The target was a helix-turn-helix transcriptional regulator from Hymenobacter: MSEPTPPTLAAQFAQRLLERDAPPPPPSQELEAVLDRIQAWLLPPGGTRDTRTHRRQARMLVALMQHPERSTEQLTAASGLEWRAGSRMSLVLFERGLTHRERRGRYFYHRLTRAAEDALLLVVAG

The starting antibody Fv, numbered sequentially along each chain, was: VH: QVQLQESGPGLVKPSQTLSLTCSFSGFSLSTILNGVGWIRQPSGKGLEWLAHIDHDDEKRYNPSLKSRLTISKDTSKNQVSLKITSVTAADTAVYFCAHIHNVFFSIVYWGQGTLVTVSS VL: DIQMTQSTSSLSASVGDRVTITCRASQSIDGELNWYQQKPGKAVKLLIYYADNFLSGVPSRFSGSGSGTDYTLTISSLQQEDFATYFCQQSYDLPLTFGQGTKLEIK

A model of the two together, with the target as the first chain:
């Protein structure tokens, strides 16, 4: 039968310094927490209030982080909007530099811009 | 803190080119969602948006003036420039540079403005 | 181009009054409207974005409302520092356009 050796003062001190210098824990990766961070990132400087519109935009952006390419129909479904509103919102994302789009037949397919990929990675990963 | 400062000639003769420079600090045009733009206000009149440029060098111009406007940026110097060719008395105004947020097209931070007079 | 109309160019009011400034768009802009305050000698200040969302540091007596084509800025109890010119601006489509302004003056 043996008992653990109690920590020395040096070991206790070193542990306190390690805890002080430890990086903060990574932010939550639950979907609603990720959407909160993306939505906050979309606000103008000094903006104080989230909007349903910008949470729906955040859902479209998450859909594009989950798969590199989405049709307008897929983005509309991800946002929970009806077709007309979802189609306009996907166009707004393109016009505001967050996405590229490409026409294939009668449909548009969307991808994040490189600048949006880099920024969203930082926003989501923390 | 975000600051923007306009620099311009004060007085320009008709038919010449008006050149304006905006120097800013507290944000970067290399960051997505940030844009810098130009708005003018003739004496005693309303505001007129002229142009803006974003991080991706995407340039937007007021169609009523598009043929006479050129906007450009120097990201390393935190500067944006506007040129207006073939000026007339109608171009006499206070010229503002401003931060424009791309998602909302809201004009969050404004410079103090610089007066430009077009006169013979 | 979307025309923005502020039907009142000048409005006289006293400290403590409730003031309402209106703005009408020539087409529906789905709440994509900003409000600005301009004072002589000071930088223009964004007060309200997306119709009814105020920025941090904007006094709570300011509020925005409206939808479709009709929007309002309300100051619930006017203060001395609120005498200024107020502009609306639509962000729905380019070119960005402003109302003509409403100058709020001390009675």
């Amino acid at each position: 039968m043996s008992e653990p050796t109690p920590p020395t003062l040096a070991a206790q001190f070193a542990q306190r310094l390690l805890e002080r210098d430890a990086p903060p824990p990574p932010p939550s990766q639950e979907l609603e927490a990720v959407l909160d961070r993306i939505q906050a990132w979309l606000l103008p400087p000094g903006g104080t209030r989230d909007t349903r519109t910008h949470r729906r935009q955040a859902r479209m952006l998450v859909a594009l982080m989950q798969h590199p390419e989405r049709s307008t129909e897929q983005l509309t479904a991800a946002s929970g909007l009806e077709w007309r509103a979802g189609s306009r919102m996907s166009l707004v994302l393109f016009e505001r530099g967050l996405t590229h789009r490409e026409r294939r037949g009668r449909y548009f397919y969307h991808r994040l811009t490189r600048a949006a990929e880099d920024a969203l990675l930082l926003v989501v990963a923390g | 803190q975000v600051q923007l400062q306009e620099s311009g000639p004060g007085l320009v003769k008709p038919s010449q080119t008006l050149s304006l420079t905006c120097s800013f600090s507290g944000f970067s045009l290399s960051t997505i969602l940030n844009g810098v733009g130009w708005i003018r206000q003739p004496s005693g009149k309303g505001l007129e948006w002229l142009a803006h440029i974003d991080h991706d060098d995407e340039k937007r111009y007021n169609p009523s003036l598009k043929s006479r406007l050129t906007i450009s940026k120097d990201t390393s110097k935190n500067q944006v420039s506007l040129k207006i060719t073939s000026v007339t008395a109608a171009d006499t105004a206070v010229y503002f540079c401003a931060h424009i947020h791309n998602v909302f097209f809201s004009i969050v931070y404004w410079g103090q403005g610089t007066l430009v007079t077009v006169s013979s | 181009d979307i025309q923005m109309t502020q039907s009142t160019s000048s409005l006289s009011a006293s400290v403590g009054d409730r003031v309402t400034i209106t703005c009408r768009a020539s087409q529906s802009i789905d709440g994509e409207l900003n409000w600005y305050q301009q004072k002589p000698g000071k930088a223009v200040k964004l007060l309200i974005y997306y119709a009814d969302n105020f920025l941090s540091g904007v006094p709570s007596r300011f509020s925005g409302s409206g939808s479709g084509t009709d929007y309002t800025l309300t100051i619930s109890s006017l203060q001395q520092e609120d005498f200024a010119t107020y502009f609306c601006q639509q962000s729905y489509d380019l070119p960005l356009t402003f109302g003509q302004g409403t100058k709020l003056e001390i009675k």

All structures and outcomes described here are computed predictions, and real binding may differ.

## Step 1: VH F104L/F105L

VH F104L/F105L replaced neighboring rings in CDR-H3. VH F104 had rested against target L43, P44 and H54, and VH F105 against target R96. The predicted change in binding was a large decrease. No reliable complex emerged, suggesting that at least one ring helped seat the loop.

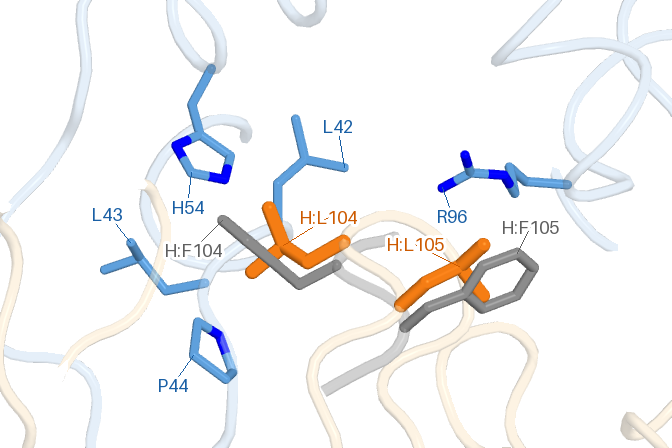
VH F104L/F105L beside target L42, L43, P44, H54 and R96, with old side chains gray, new ones orange and target residues blue. The close-ups each come from a single predicted structure, whose polar contacts are dashed; a bond that most other predictions lack is treated as absent in the text.

## Step 2: VH V103L/V108S

VH V103L/V108S changed two CDR-H3 valines. The first had hydrogen-bonded through its backbone to target R96, and the second had touched target P45. The predicted verdict on binding was favorable, and this variant became the incumbent, the design to build on.

VH L103 kept the hydrogen bond and added packing against target M89 and R96, while VH S108 lay against target P44. Elsewhere, VH I32 reached target L98 and VH Y109 bonded to the backbone of target P45, although VH H101 lost contact with target L43 and P45. Leucine's longer reach plausibly helped, but neither substitution was tested alone.

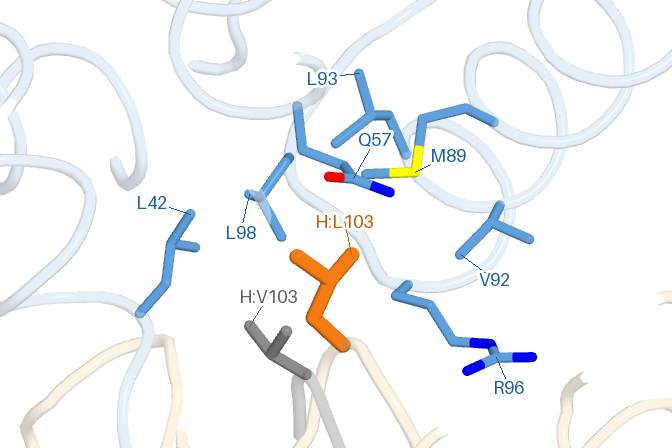
VH V103L among target residues including M89, V92, L93 and R96.

## Step 3: VL D52E/F54W

VL D52E/F54W enlarged two CDR-L2 residues. VL D52 had formed a salt bridge with target R52, while VL F54 had no consistent partner. The pair was predicted to be roughly neutral for binding, so the incumbent stayed. VL E52 lost the bridge and only grazed target R49, whereas VL W54 packed against that arginine. Loss and gain may have canceled.

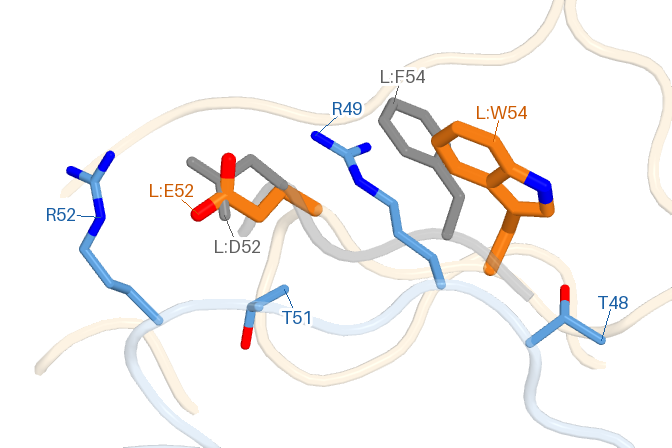
VL D52E/F54W near target T48, R49, T51 and R52.

## Step 4: VH F105K

VH F105K put lysine in place of the ring lying against target R96. This variant was one to drop, with far worse predicted binding. It could not be placed confidently on the target. A nonpolar side chain can cover arginine's hydrocarbon stem, whereas lysine probably brought two positive charges too close together.

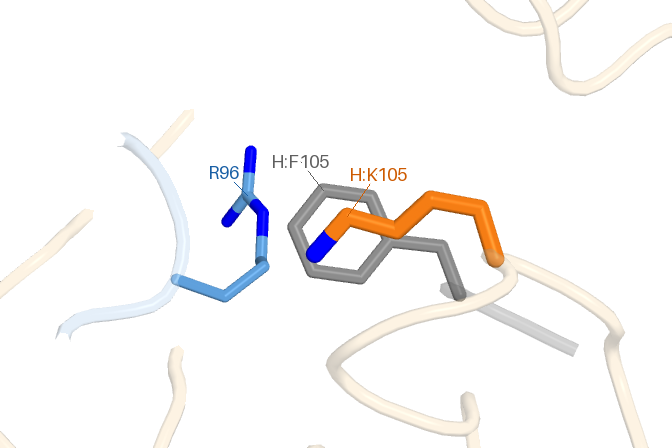
VH F105K beside target R96.

## Step 5: VH N34R/Y109K

VH N34R/Y109K added positive charges near target P45. VH N34 had only brushed that proline, while VH Y109 had packed against it and hydrogen-bonded to its backbone. The computed effect on binding was a decrease, and the incumbent stood.

VH R34 still made only marginal contact, and VH K109 had no lasting partner. Losing the tyrosine's interactions probably contributed, despite new contacts from VH L33 to target L98 and from VL L55 and S56 to target G46.

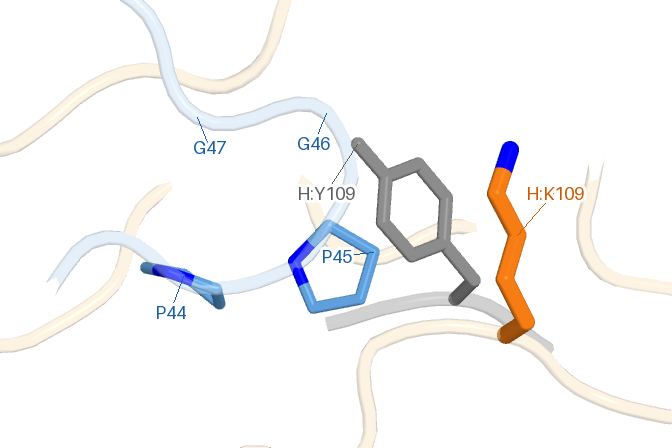
VH Y109K alongside target P44, P45, G46 and G47.

## Step 6: VH L103P

VH L103P replaced the leucine that touched target M89 and R96 and bonded to the latter through its backbone. For this substitution, the modelled binding verdict was strongly unfavorable, and leucine stayed. No dependable binding arrangement was found. Proline is shorter, lacks a backbone NH and restricts the chain, so it may have spoiled both packing and loop shape.

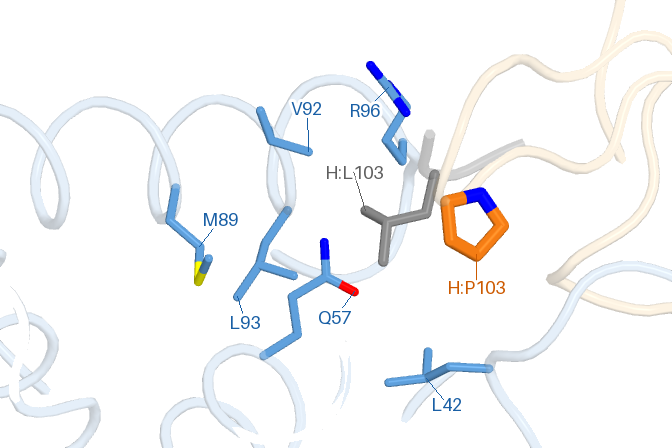
VH L103P with target L42, Q57, M89, V92, L93 and R96.

## Step 7: VH L33W and VL D30G

VH L33W enlarged a residue nestled against target W41 and L42, while VL D30G removed an aspartate that formed a salt bridge with target R84. The combination was predicted to be very unfavorable for binding and was set aside. Its position on the target was uncertain. Crowding by tryptophan, loss of the charge pair or both could have been responsible.

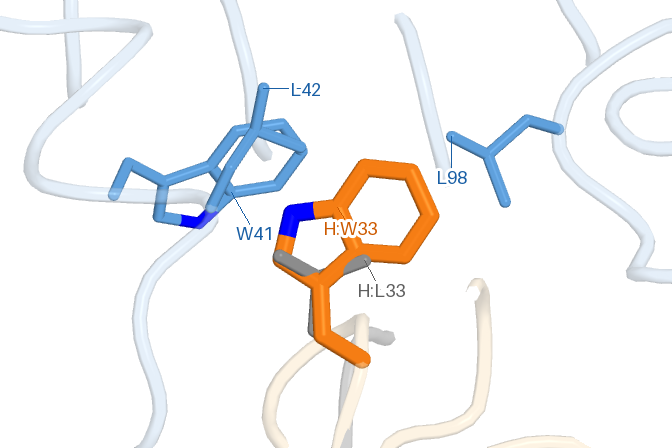
VH L33W, laid onto the earlier design's pose, near target W41, L42 and L98.

## Step 8: VH F105L

VH F105L, now alone, replaced the phenylalanine against target R96. The variant was a keeper, expected to bind better, and became the incumbent.

VH L105 packed against the same arginine, so the contacts did not explain the gain. Together with the lysine result, this suggested a need for nonpolar surface, with no ring required. It also cast suspicion on VH F104L in step 1, although the surrounding sequence had since changed.

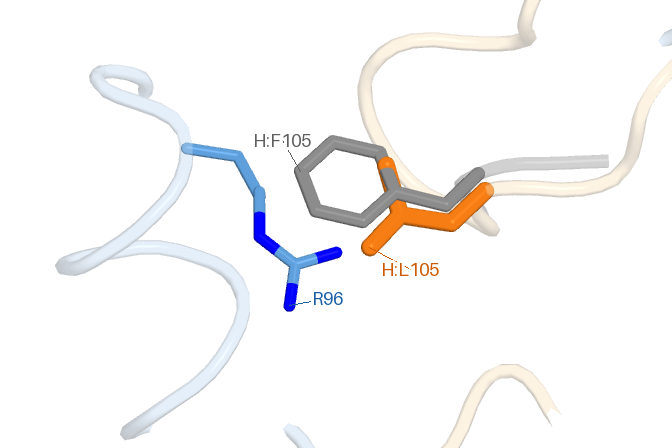
VH F105L beside target R96.

## Step 9: VH N102R and VL E32D

VH N102R replaced an asparagine hydrogen-bonded to the backbone of target R96, and VL E32D shortened the acid paired with target R88. The predicted change in binding was a steep decrease, so neither was kept. No trustworthy complex was available to inspect. Arginine may have been too bulky for a close backbone contact, though the shorter acid could also have mattered.

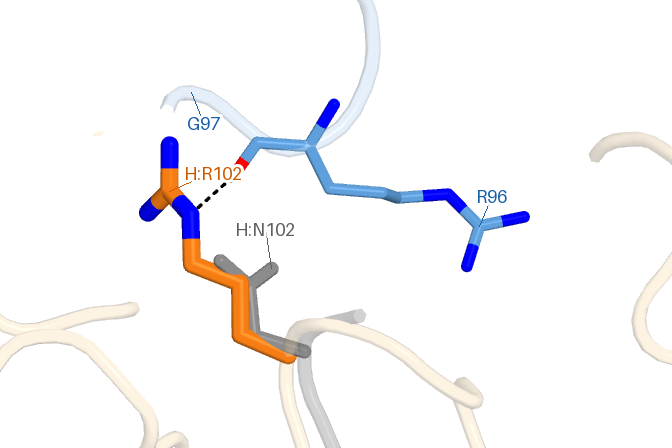
VH N102R near target R96 and G97.

## Step 10: VL E32G/F54L

VL E32G/F54L removed the acid paired with target R88 and replaced a ring that only skimmed target T48. Here the computed binding verdict was strongly unfavorable, leaving the incumbent unchanged. The variant found no convincing placement. Loss of the salt bridge was a plausible cause, but glycine's flexibility or the missing ring could have contributed.

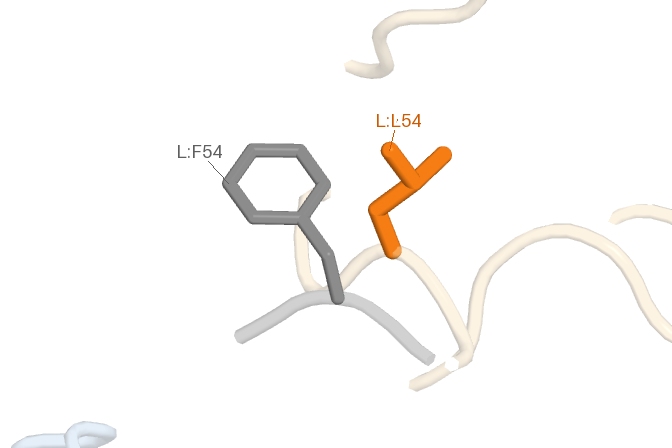
VL F54L, with no target residue close enough to be drawn.

## Step 11: VH N34Y and VL N53R

VH N34Y and VL N53R enlarged two lightly engaged asparagines. The first had grazed target P45, and the second target D50 and T53. The pair was predicted to be highly unfavorable for binding and was discarded. With no credible complex, the cause remained unclear. A residue that makes little contact may still lack room to grow.

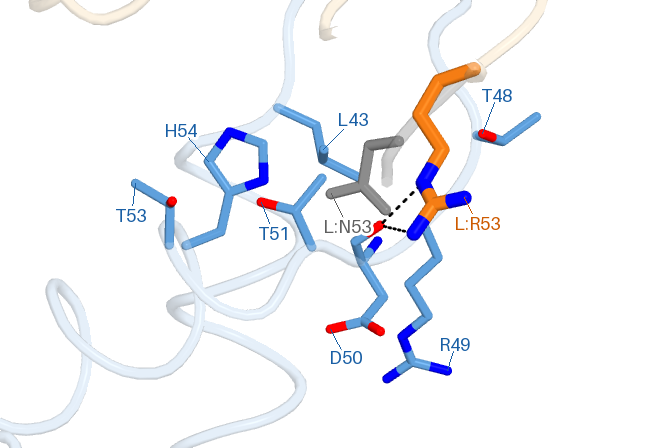
VL N53R among target residues including R49, D50, T53 and H54.

## Step 12: VH T31N and VL D93E

VH T31N and VL D93E changed two residues without persistent target contacts. This variant was worth keeping: it was predicted to bind better and became the incumbent.

VH N31 only brushed target W41, and VL E93 remained unengaged. Elsewhere, VH I32 gained packing with target A119, VL Y49 met target T48, and VL F54 formed a backbone-to-backbone hydrogen bond with target R49. VH S108 lost contact with target P44. The benefit may have come from a subtle resettling of the interface, and could not be assigned to either substitution.

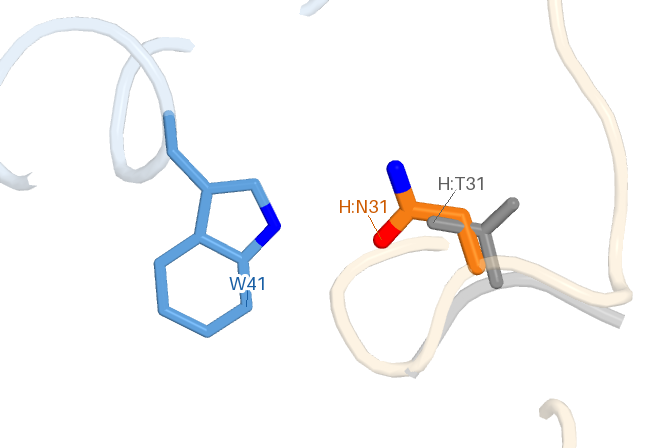
VH T31N beside target W41.

## Step 13: VL F54N

VL F54N replaced the residue that now both packed against target R49 and bonded to its backbone. The expected effect on binding was a large decrease, so phenylalanine stayed.

VL N54 scarcely reached target R49. Hydrogen bonds from VL S56 to target G47 and from VL P59 to target R49 also vanished, as did packing between VL Y49 and target T48. A large nonpolar side chain probably helped hold this stretch against the target loop, consistent with tryptophan being tolerated in step 3.

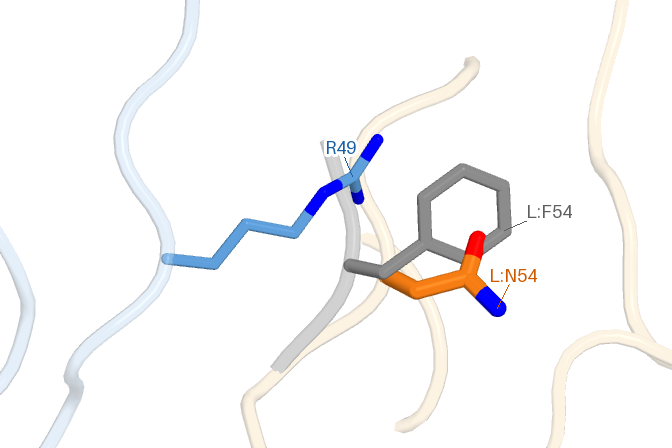
VL F54N beside target R49.

## Step 14: VH L33V/F104L

VH L33V/F104L trimmed the leucine against target W41 and L42 and the phenylalanine against target H54. For this pair, the predicted binding verdict was strongly unfavorable, and the incumbent held. No well-defined complex resulted. Both variants containing VH F104L had now behaved this way, hinting that the ring mattered, although neither isolated it.

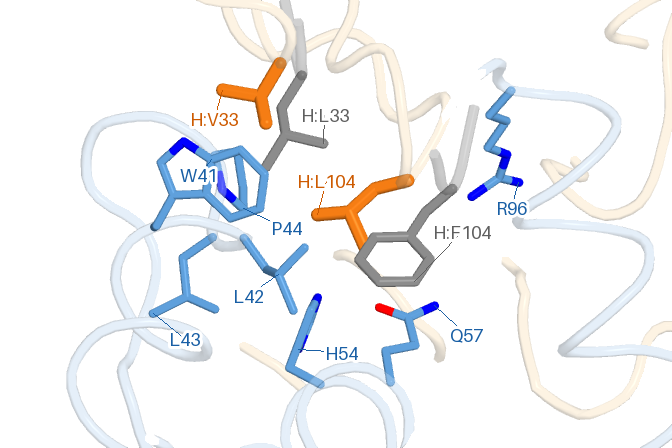
VH L33V/F104L with target residues including W41, L42, P44 and H54.

## Step 15: VH L33Y

VH L33Y replaced only the leucine touching target W41 and L42. It was modelled as very unfavorable for binding and was rejected. VH Y33 packed against target W41 and hydrogen-bonded to it, but contact with target L42 was gone and the antibody sat differently. Tyrosine probably could not fit where leucine had, and a new hydrogen bond did not compensate.

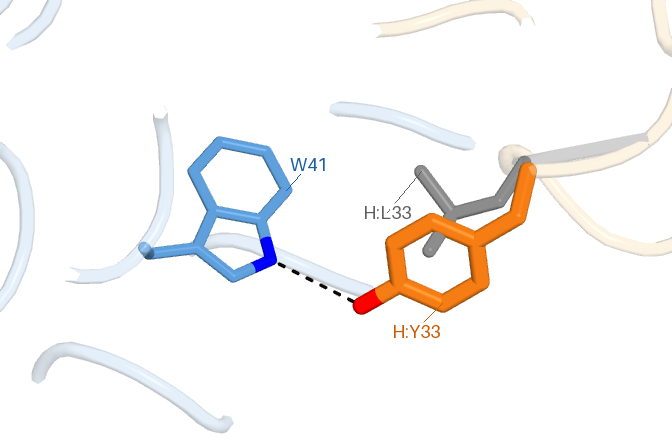
VH L33Y near target W41, with the old binder laid onto the new pose.

## Step 16: VH N31Y

VH N31Y put a large ring where asparagine had lightly touched target W41. The variant was dropped, being predicted to bind far worse. VH Y31 found no stable partner, and VL Y49, F54 and S56 lost interactions with target T48, R49 and G47, respectively. Bulk at this edge may have shifted the antibody enough to disturb its other chain.

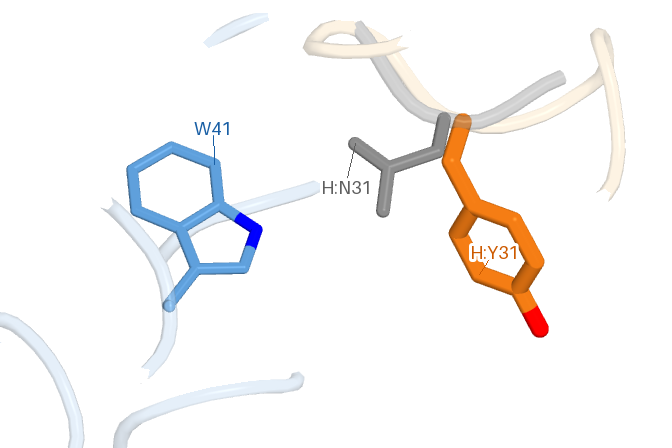
VH N31Y beside target W41.

## Step 17: VH N102Q and VL E32D

VH N102Q lengthened the amide bonded to the backbone of target R96, while VL E32D shortened the acid paired with target R88. The predicted change in binding was a decrease, and the incumbent remained.

VL D32 kept the salt bridge and VL D30 gained contact with target R88, but VH Q102 lost its hydrogen bond. This pointed toward VH position 102 as the more sensitive site, here and in step 9, without proving it.

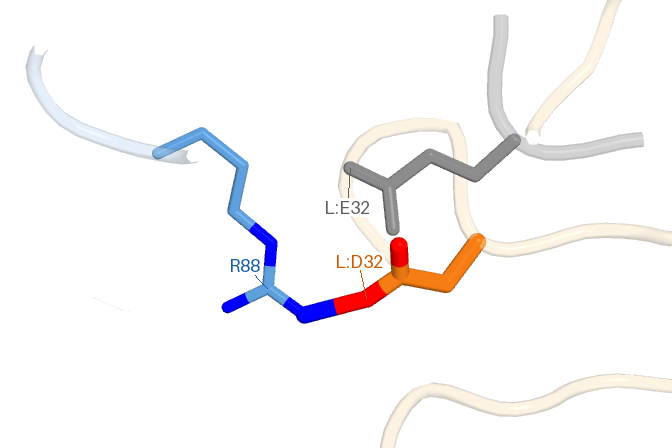
VL E32D beside target R88.

## What the target wants

The best design came from step 12. It carried VH T31N/V103L/F105L/V108S and VL D93E, had a confidently modelled interface, and was predicted to bind far better than the start.

Its sequence was: VH: QVQLQESGPGLVKPSQTLSLTCSFSGFSLSNILNGVGWIRQPSGKGLEWLAHIDHDDEKRYNPSLKSRLTISKDTSKNQVSLKITSVTAADTAVYFCAHIHNLFLSISYWGQGTLVTVSS VL: DIQMTQSTSSLSASVGDRVTITCRASQSIDGELNWYQQKPGKAVKLLIYYADNFLSGVPSRFSGSGSGTDYTLTISSLQQEDFATYFCQQSYELPLTFGQGTKLEIK

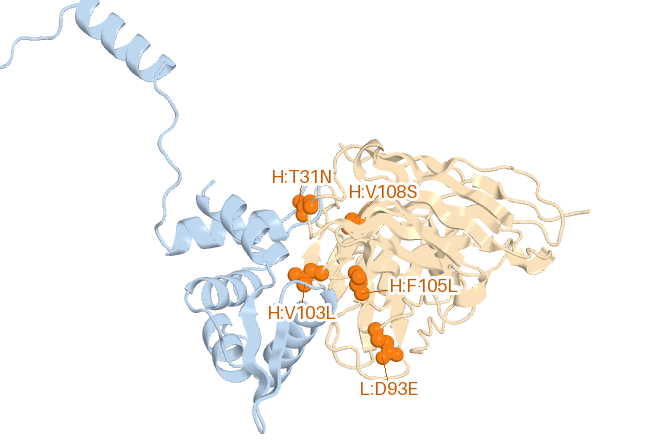
The whole final complex, with the target pale blue, the binder pale orange and side chains that differ from the start as orange spheres.

The predictions favored closely fitted nonpolar side chains against the target's helices. VH I32 covered target W41, A115, A116, A119 and nearby L98, while VH L33 fitted against target W41 and L42. VH L103 ended up against target V92, L93 and R96, and leucine at VH 105 suited target R96 better than phenylalanine did.

Along the target's loop from P44 to H54, they favored keeping aromatic residues: VH F104 on target H54, VH Y109 on target P45, VL Y49 on target P44, T48 and H54, and VL F54 on target R49. The preferred polar contacts included a short amide at VH 102, bonded to the backbone of target R96, and an acid at VL 32, paired with target R88. Several of these preferences rested on paired substitutions, and VH I32 and VL Y49 were never varied.

The predictions argued most directly against lysine at VH 105, proline at VH 103, tyrosine at VH 31 or 33, and a small polar residue such as asparagine at VL 54.